The target is a protein from a Desulfobacterales bacterium that contains a type II secretion system GspE N-terminal domain, and the sequence used here may be just one domain of it. Its binding site spreads over several helices and the loops between them, mixing nonpolar and charged side chains. The binder is a 66-residue minibinder with two helices joined by a long loop.

Target sequence: MLTNRFGQYLISHGLVDEEAVYEALNTQIGQNIPIGKIALNERMLNVKQVFAVLNAQIDSKKLFGEIAVDLGFLTRSEVDNLLHIQQDCVVPVGKILVSMGKLDETVMKNMLRQFNKNQ

Starting binder: SIDVAELYRRLRDIASRINYLLEGAAARQNPGYYPPGFEPDYSDATLAEARRLLAEARRVFRLLEQ

Folding the sequences together gives this model.
């Protein structure tokens, strides 16, 4: 099952319920930027290369990055960089909960700080 | 006449839509990224849609080559 450690931390402290976290995670997914789009924006792949990867992907069910490496378009280090950029573009669940009115921003920031110390 | 910029915009949009249909890479790298029960669907319907979008992209590529 899909999990979010900070979301569960907030639930365990009685600050939000499971429905709010689930709704926030669903919102987060809708904001996801596909790795192929990031590769185009970063000019690491051109449009023709992206479609070569997608054509190969549909028959193999391998991940986009894996096929890009197999075809010689990207190195594994470059794929790792793209995945890092993708993660950096993700709006954290805590900020989404605040924007939804389910969690106070000051409380969210304090709880995040506490959560990060306890890792 | 052919608007090259519009054709490239369409190709980028098609690529994003196919990537979204086929790719669970974000979920693999971040297990909490998708809500419970939301996973990429590799059903016949999903693959048929991806193939339809690929065919549309091939038509756009042919226009760019003329």
């Amino acid at each position: 099952m899909l999990t979010n450690r900070f979301g569960q931390y907030l639930i365990s402290h009685g600050l939000v319920d499971e429905e709010a976290v689930y709704e926030a995670l669903n919102t987060q997914i809708g904001q996801n930027i596909p790795i192929g789009k990031i590769a185009l924006n970063e000019r690491m792949l051109n449009v023709k290369q992206v479609f070569a990867v997608l054509n190969a992907q549909i028959d193999s069910k391998k991940l986009f990055g894996e096929i890009a490496v197999d075809l010689g378009f990207l190195t594994r280090s470059e794929v790792d960089n793209l995945l890092h950029i993708q993660q950096d573009c993700v709006v954290p669940v805590g900020k989404i909960l605040v924007s939804m009115g389910k969690l106070d921003e000051t409380v969210m920031k304090n709880m995040l700080r506490q959560f990060n110390k306890n890792q | 006449s052919i608007d090259v910029a519009e054709l490239y915009r369409r190709l980028r949009d098609i690529a994003s839509r196919i990537n979204y249909l086929l790719e669970g890479a974000a979920a693999r790298q971040n297990p909490g990224y998708y809500p419970p029960g939301f996973e990429p669907d590799y059903s016949d319907a999903t693959l048929a849609e991806a193939r339809r979008l690929l065919a549309e992209a091939r038509r756009v590529f042919r226009l760019l080559e003329q």

All structures and all gains or losses in binding described here are computed predictions, and none has been checked by experiment. Each mutant is built from the working design, the best so far, and ranked against it.

Problem: How does R51F, in the binder's second helix, compare with the starting design?

Solution: It ranks worse. Binder Arg51 lies against target Ile58 and forms a salt bridge with target Asp59. Phenylalanine keeps the nonpolar contact but cannot pair with a charge, and the binder shifts. The lost bridge may be part of the cost.

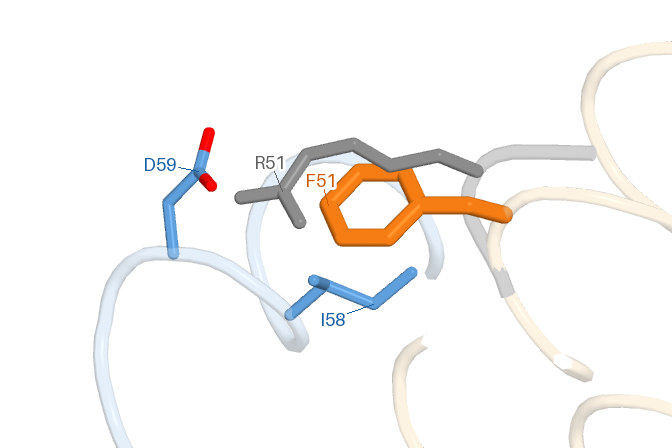
R51F near target Ile58 and Asp59, with the old side chain gray, the new one orange and target residues blue. These views use one predicted model apiece and draw its polar contacts as dashes; the text goes by what most predictions agree on, which may be fewer bonds.

Problem: What does R28V do, late in the first helix?

Solution: The ranking is about the same. Binder Arg28 has no stable partner, and valine only grazes target Gln87. The binder repositions, bringing its Glu23 against target Phe64, but the mutation is not kept.

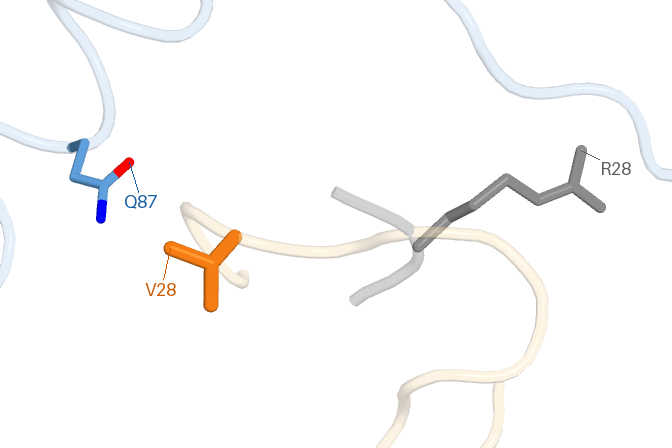
R28V near target Gln87, with the old binder overlaid on the new pose.

Problem: How does the second helix respond to A50L?

Solution: This mutant ranks far worse. Binder Ala50 rests on target Ile58, whereas the leucine version cannot be placed reliably on the target. The larger side chain may lack room.

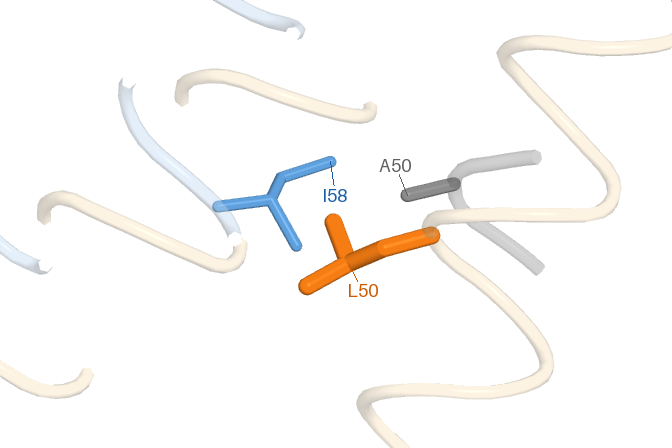
A50L beside target Ile58.

Problem: What follows from I14P, in the first helix?

Solution: It ranks far worse. Binder Ile14 leans on target Phe51, and with proline no dependable complex emerges. Proline lacks the backbone hydrogen that a helix needs, so it probably distorts this one as well as removing nonpolar surface.

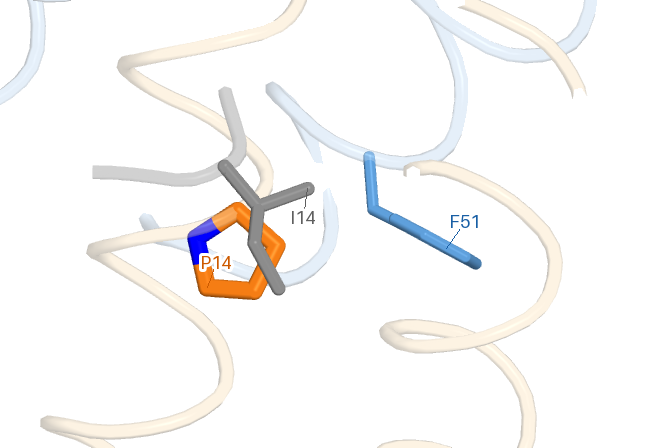
I14P beside target Phe51.

Problem: One turn along, how does I18A fare?

Solution: It ranks better and becomes the working design. Binder Ile18 presses on target Leu54, which alanine only brushes. Binder Leu54 now meets that target leucine, and binder Asn19 reaches target Phe64, although Asn19 loses its hydrogen bond to the target's Ile35 backbone and binder Ala50 leaves target Ile58. A smaller side chain may let its neighbours settle more comfortably.

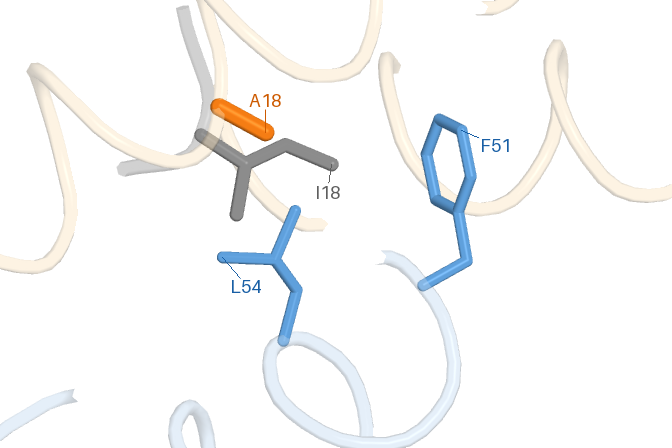
I18A with target Phe51 and Leu54.

Problem: What is the effect of L54M in the binder's second helix?

Solution: The two rank about level, and leucine stays. Binder Leu54 touches target Phe51, Leu54, Asn55 and Ile58. Methionine, similarly nonpolar but more flexible, keeps all except Ile58, while the binder's loop picks up contacts elsewhere.

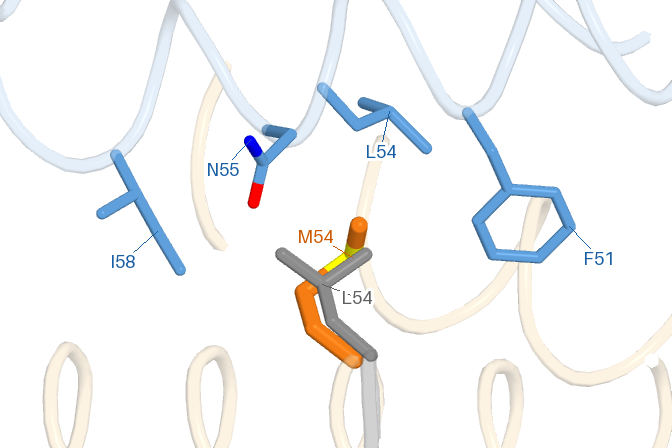
Binder L54M with target Phe51, Leu54, Asn55 and Ile58.

Problem: How does L11M+L22F, both in the first helix, turn out?

Solution: The pair ranks far worse. Binder Leu11 covers target Val47 and Phe51, and binder Leu22 sits against target Leu54, Gln57 and Ile58. Both replacements are nonpolar, yet the mutant has no convincing placement. Shape may matter, but either mutation could be responsible.

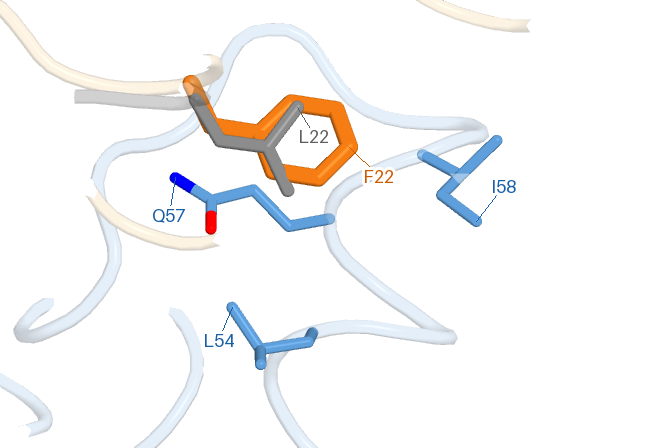
L22F with target Leu54, Gln57 and Ile58.

Problem: With one mutation in each helix, where does E23L+R51M land?

Solution: It ranks far worse. Binder Glu23 hydrogen-bonds to target Gln57 and the backbone of target Phe64, while binder Arg51 pairs with target Asp59. Nonpolar side chains can do neither, which may be why the binding geometry becomes uncertain. Their separate effects are unknown.

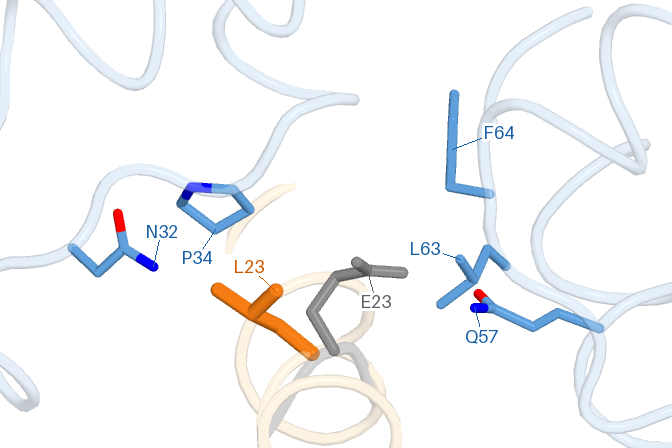
E23L with target Asn32, Pro34, Gln57, Leu63 and Phe64.

Problem: What happens with L22Y+G32D, in the first helix and the loop?

Solution: The mutant ranks far worse, with no trustworthy model of the complex. Tyrosine may be too bulky for binder Leu22's place against target Leu54, Gln57 and Ile58. Binder Gly32 has no regular target partner, but aspartate could alter the loop, so the cause remains open.

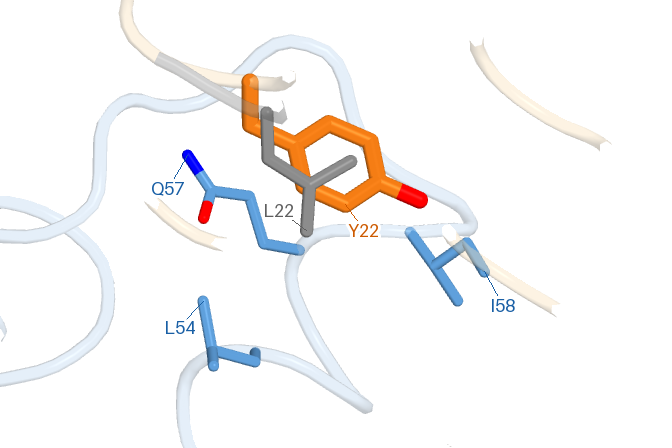
L22Y with target Leu54, Gln57 and Ile58.

Problem: How does N19M, in the first helix, compare?

Solution: It ranks better and is carried forward. Binder Asn19 touches target Pro34, Leu54 and Phe64 and hydrogen-bonds to the target's Gly36 backbone. Methionine gives up that bond but keeps the other contacts and also lies against target Gly36, Lys37 and Val50. A long, flexible, nonpolar chain seems to fill this largely hydrophobic pocket more fully. The binder also moves: its Ser16 hydrogen-bonds to target Lys37, its Tyr20 meets target Pro34, and its Phe38 meets target Leu63.

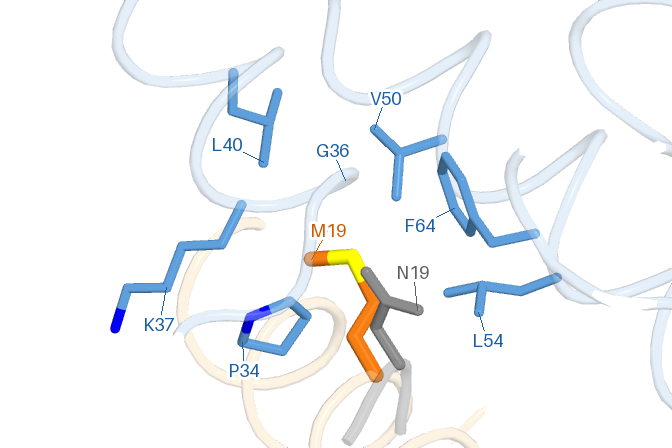
N19M among target Pro34, Gly36, Lys37, Leu40, Val50, Leu54 and Phe64.

Problem: What does L11V+L22E do in the first helix?

Solution: It ranks far worse, and the binder's position is left in doubt. Valine shortens the side chain facing target Val47 and Phe51, and glutamate puts a charge where binder Leu22 meets target Gln57 and Ile58. Either could disturb nonpolar packing.

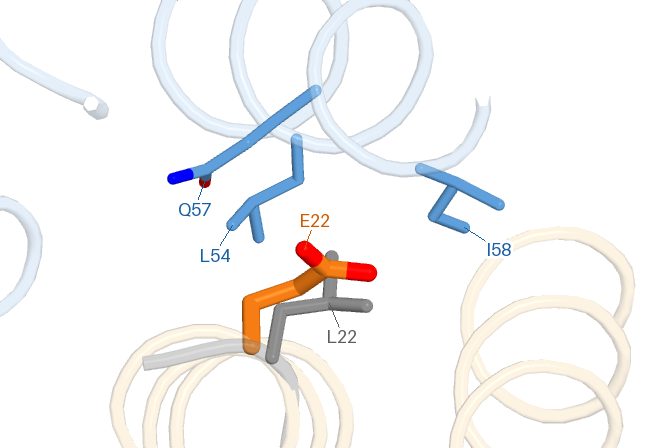
L22E with target Leu54, Gln57 and Ile58.

Problem: In the binder's loop, how does F38L+P40V fare?

Solution: The ranking barely moves, so neither is kept. Leucine takes over binder Phe38's contact with target Leu63. Binder Pro40 rests on target Lys61 and Leu63, whereas valine forms a backbone-to-backbone hydrogen bond with Lys61. Binder Gly37 adds a backbone bond to target Glu66, without a clear net benefit.

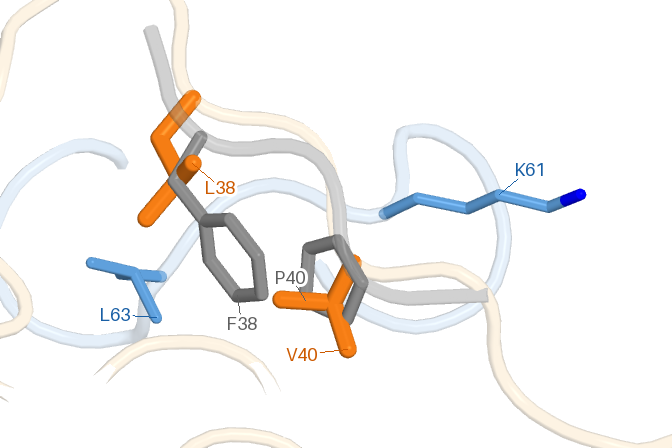
F38L+P40V with target Lys61 and Leu63.

Problem: What comes of G32S+E39K, also in the loop?

Solution: This mutant ranks better, and both mutations enter the working design. Neither glycine nor serine at binder position 32 holds on to the target, and lysine at 39 only skims target Lys61, as glutamate does. These contacts do not explain the gain or single out either mutation. The effect may be indirect: binder Ala18 now sits against target Leu54, binder Glu23 hydrogen-bonds to the target's Ile35 backbone, and binder Arg28 meets target Ile29.

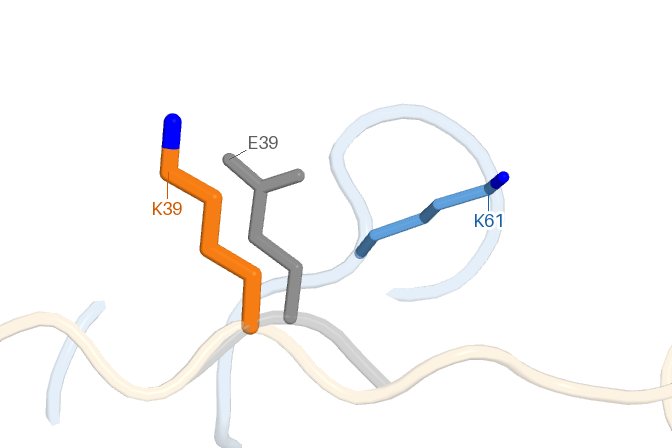
E39K near target Lys61.

Problem: How does the loop mutation Y34M compare?

Solution: It ranks about the same and is not adopted. Binder Tyr34 lies among target Ile35, Leu63, Gly65, Glu66 and Leu83 and hydrogen-bonds to the Gly65 backbone. Methionine merely grazes Leu63, and binder Tyr33 loses target Leu83. The contacts do not explain why so much can go at so little cost.

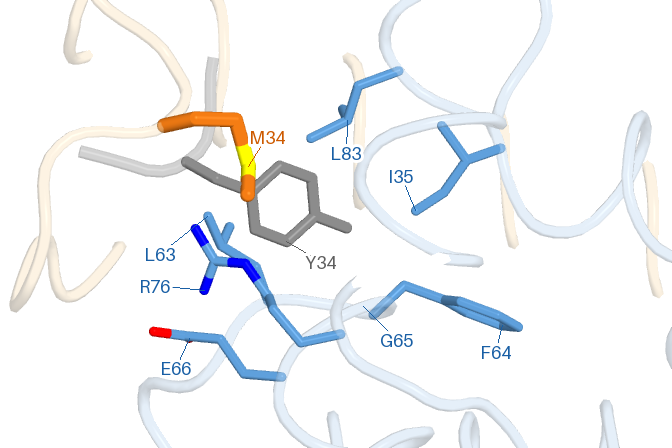
Y34M with target Ile35, Leu63, Phe64, Gly65, Glu66, Arg76 and Leu83.

Problem: What is the result of M19N, which restores the starting residue?

Solution: It ranks worse, so methionine stays. Asparagine regains the hydrogen bond to the target's Gly36 backbone but no longer reaches target Lys37 or Val50, and binder Ser16, Ala18 and Tyr20 lose contacts. The salt bridge from binder Arg51 to target Asp59, absent in the working design, returns without making up the difference. Filling this pocket again appears to matter more than the hydrogen bond.

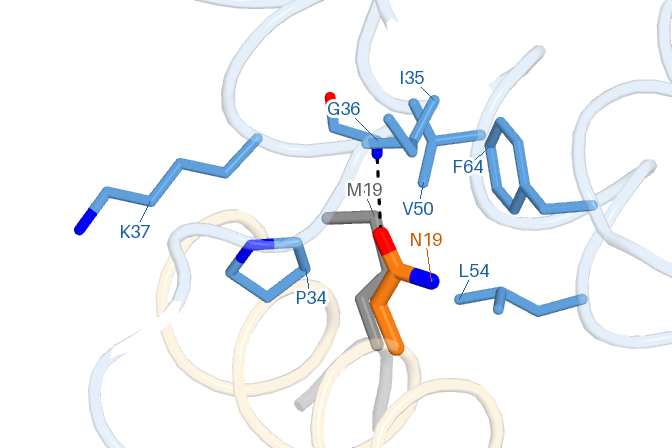
M19N among target Pro34, Ile35, Gly36, Lys37, Val50, Leu54 and Phe64.

Problem: How does R28Y fare, late in the first helix?

Solution: The mutant ranks worse. Binder Arg28 now rests on target Ile29, while tyrosine only brushes target Leu63, and binder Ala18 slips off target Leu54. The earlier valine mutation may have been harmless because arginine then had no contact to lose.

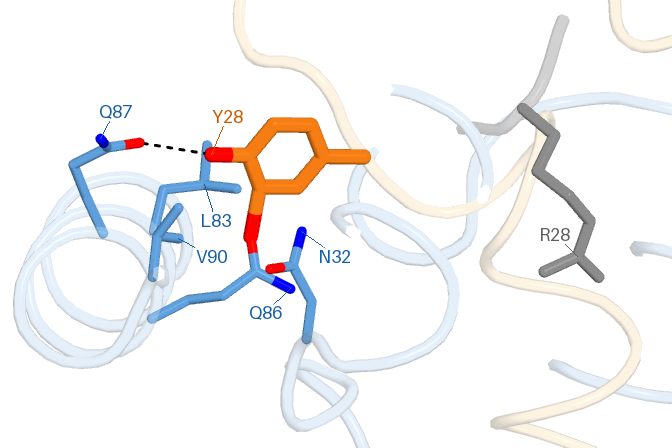
R28Y with target Asn32, Leu83, Gln86, Gln87 and Val90, the old binder overlaid on the new pose.

Problem: What does A15R do in the middle of that helix?

Solution: It ranks far worse. Binder Ala15 sits against target Phe51, and arginine extends to target Leu40 and Val50 as well. However, binder Tyr8, Ser16 and Ala18 lose their partners, while the second helix gains polar contacts with target Asn55 and Asp59. A long, charged side chain on this nonpolar surface probably pries the first helix away.

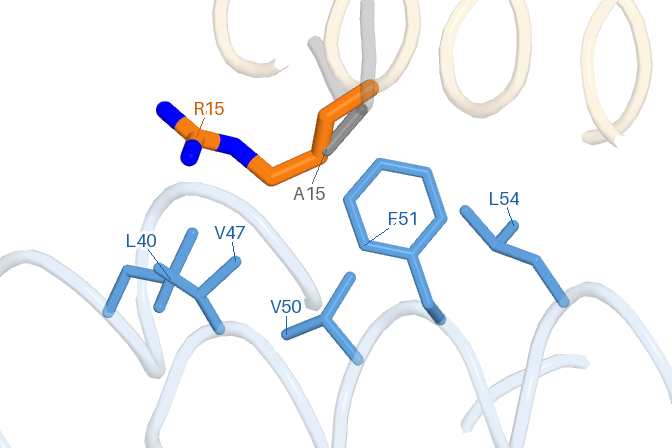
A15R with target Leu40, Val47, Val50, Phe51 and Leu54.

Problem: Near the binder's N-terminus, what is the effect of Y8W?

Solution: It ranks about even, and tyrosine stays. Either aromatic ring lies on target Val47, which binder Arg12 also touches in the mutant. The larger ring seems to add little at this edge of the site.

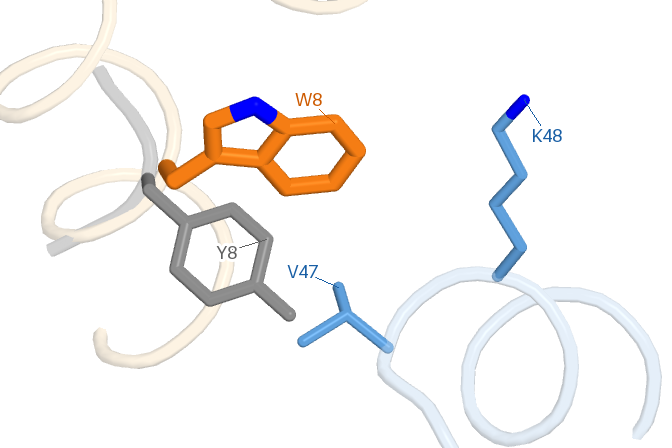
Y8W with target Val47 and Lys48.

The best design overall carries I18A+N19M+G32S+E39K. It ranks far better than the start, and its interface is predicted with confidence.

Final binder: SIDVAELYRRLRDIASRAMYLLEGAAARQNPSYYPPGFKPDYSDATLAEARRLLAEARRVFRLLEQ

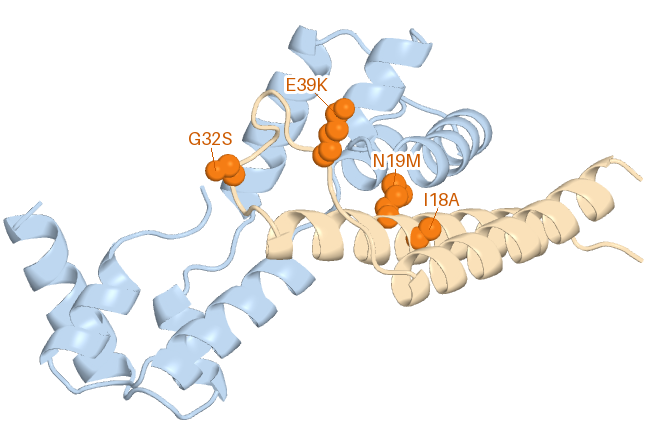
The final complex, with the target pale blue, the binder pale orange and side chains that differ from the start as orange spheres.

The predictions favor a binder that covers the target's nonpolar patch around Phe51, Leu54 and Ile58 with well-fitted side chains. Binder Leu11, Ile14, Ala15, Leu54, Ala57 and Phe61 gather around target Phe51, and binder Leu47, Arg51 and Leu54 cover target Ile58. Small residues are preferred at binder positions 15, 18 and 50. Position 19 favors the long, nonpolar methionine, which fills the pocket lined by target Pro34, Val50, Leu54 and Phe64.

Around this core, the models support keeping binder Ser16 and Glu23 for their hydrogen bonds, and arginine over the aromatic residues tried at 28 and 51. Ser32 and Lys39 are favored as a pair. Binder positions 8, 34 and 54, and 38 with 40, accept the alternatives tried. The changes to avoid are proline at 14, bulk at 15 or 50 and a return to asparagine at 19. Replacing binder Leu11, Leu22 or Glu23 also looks risky, although each was changed only alongside another mutation.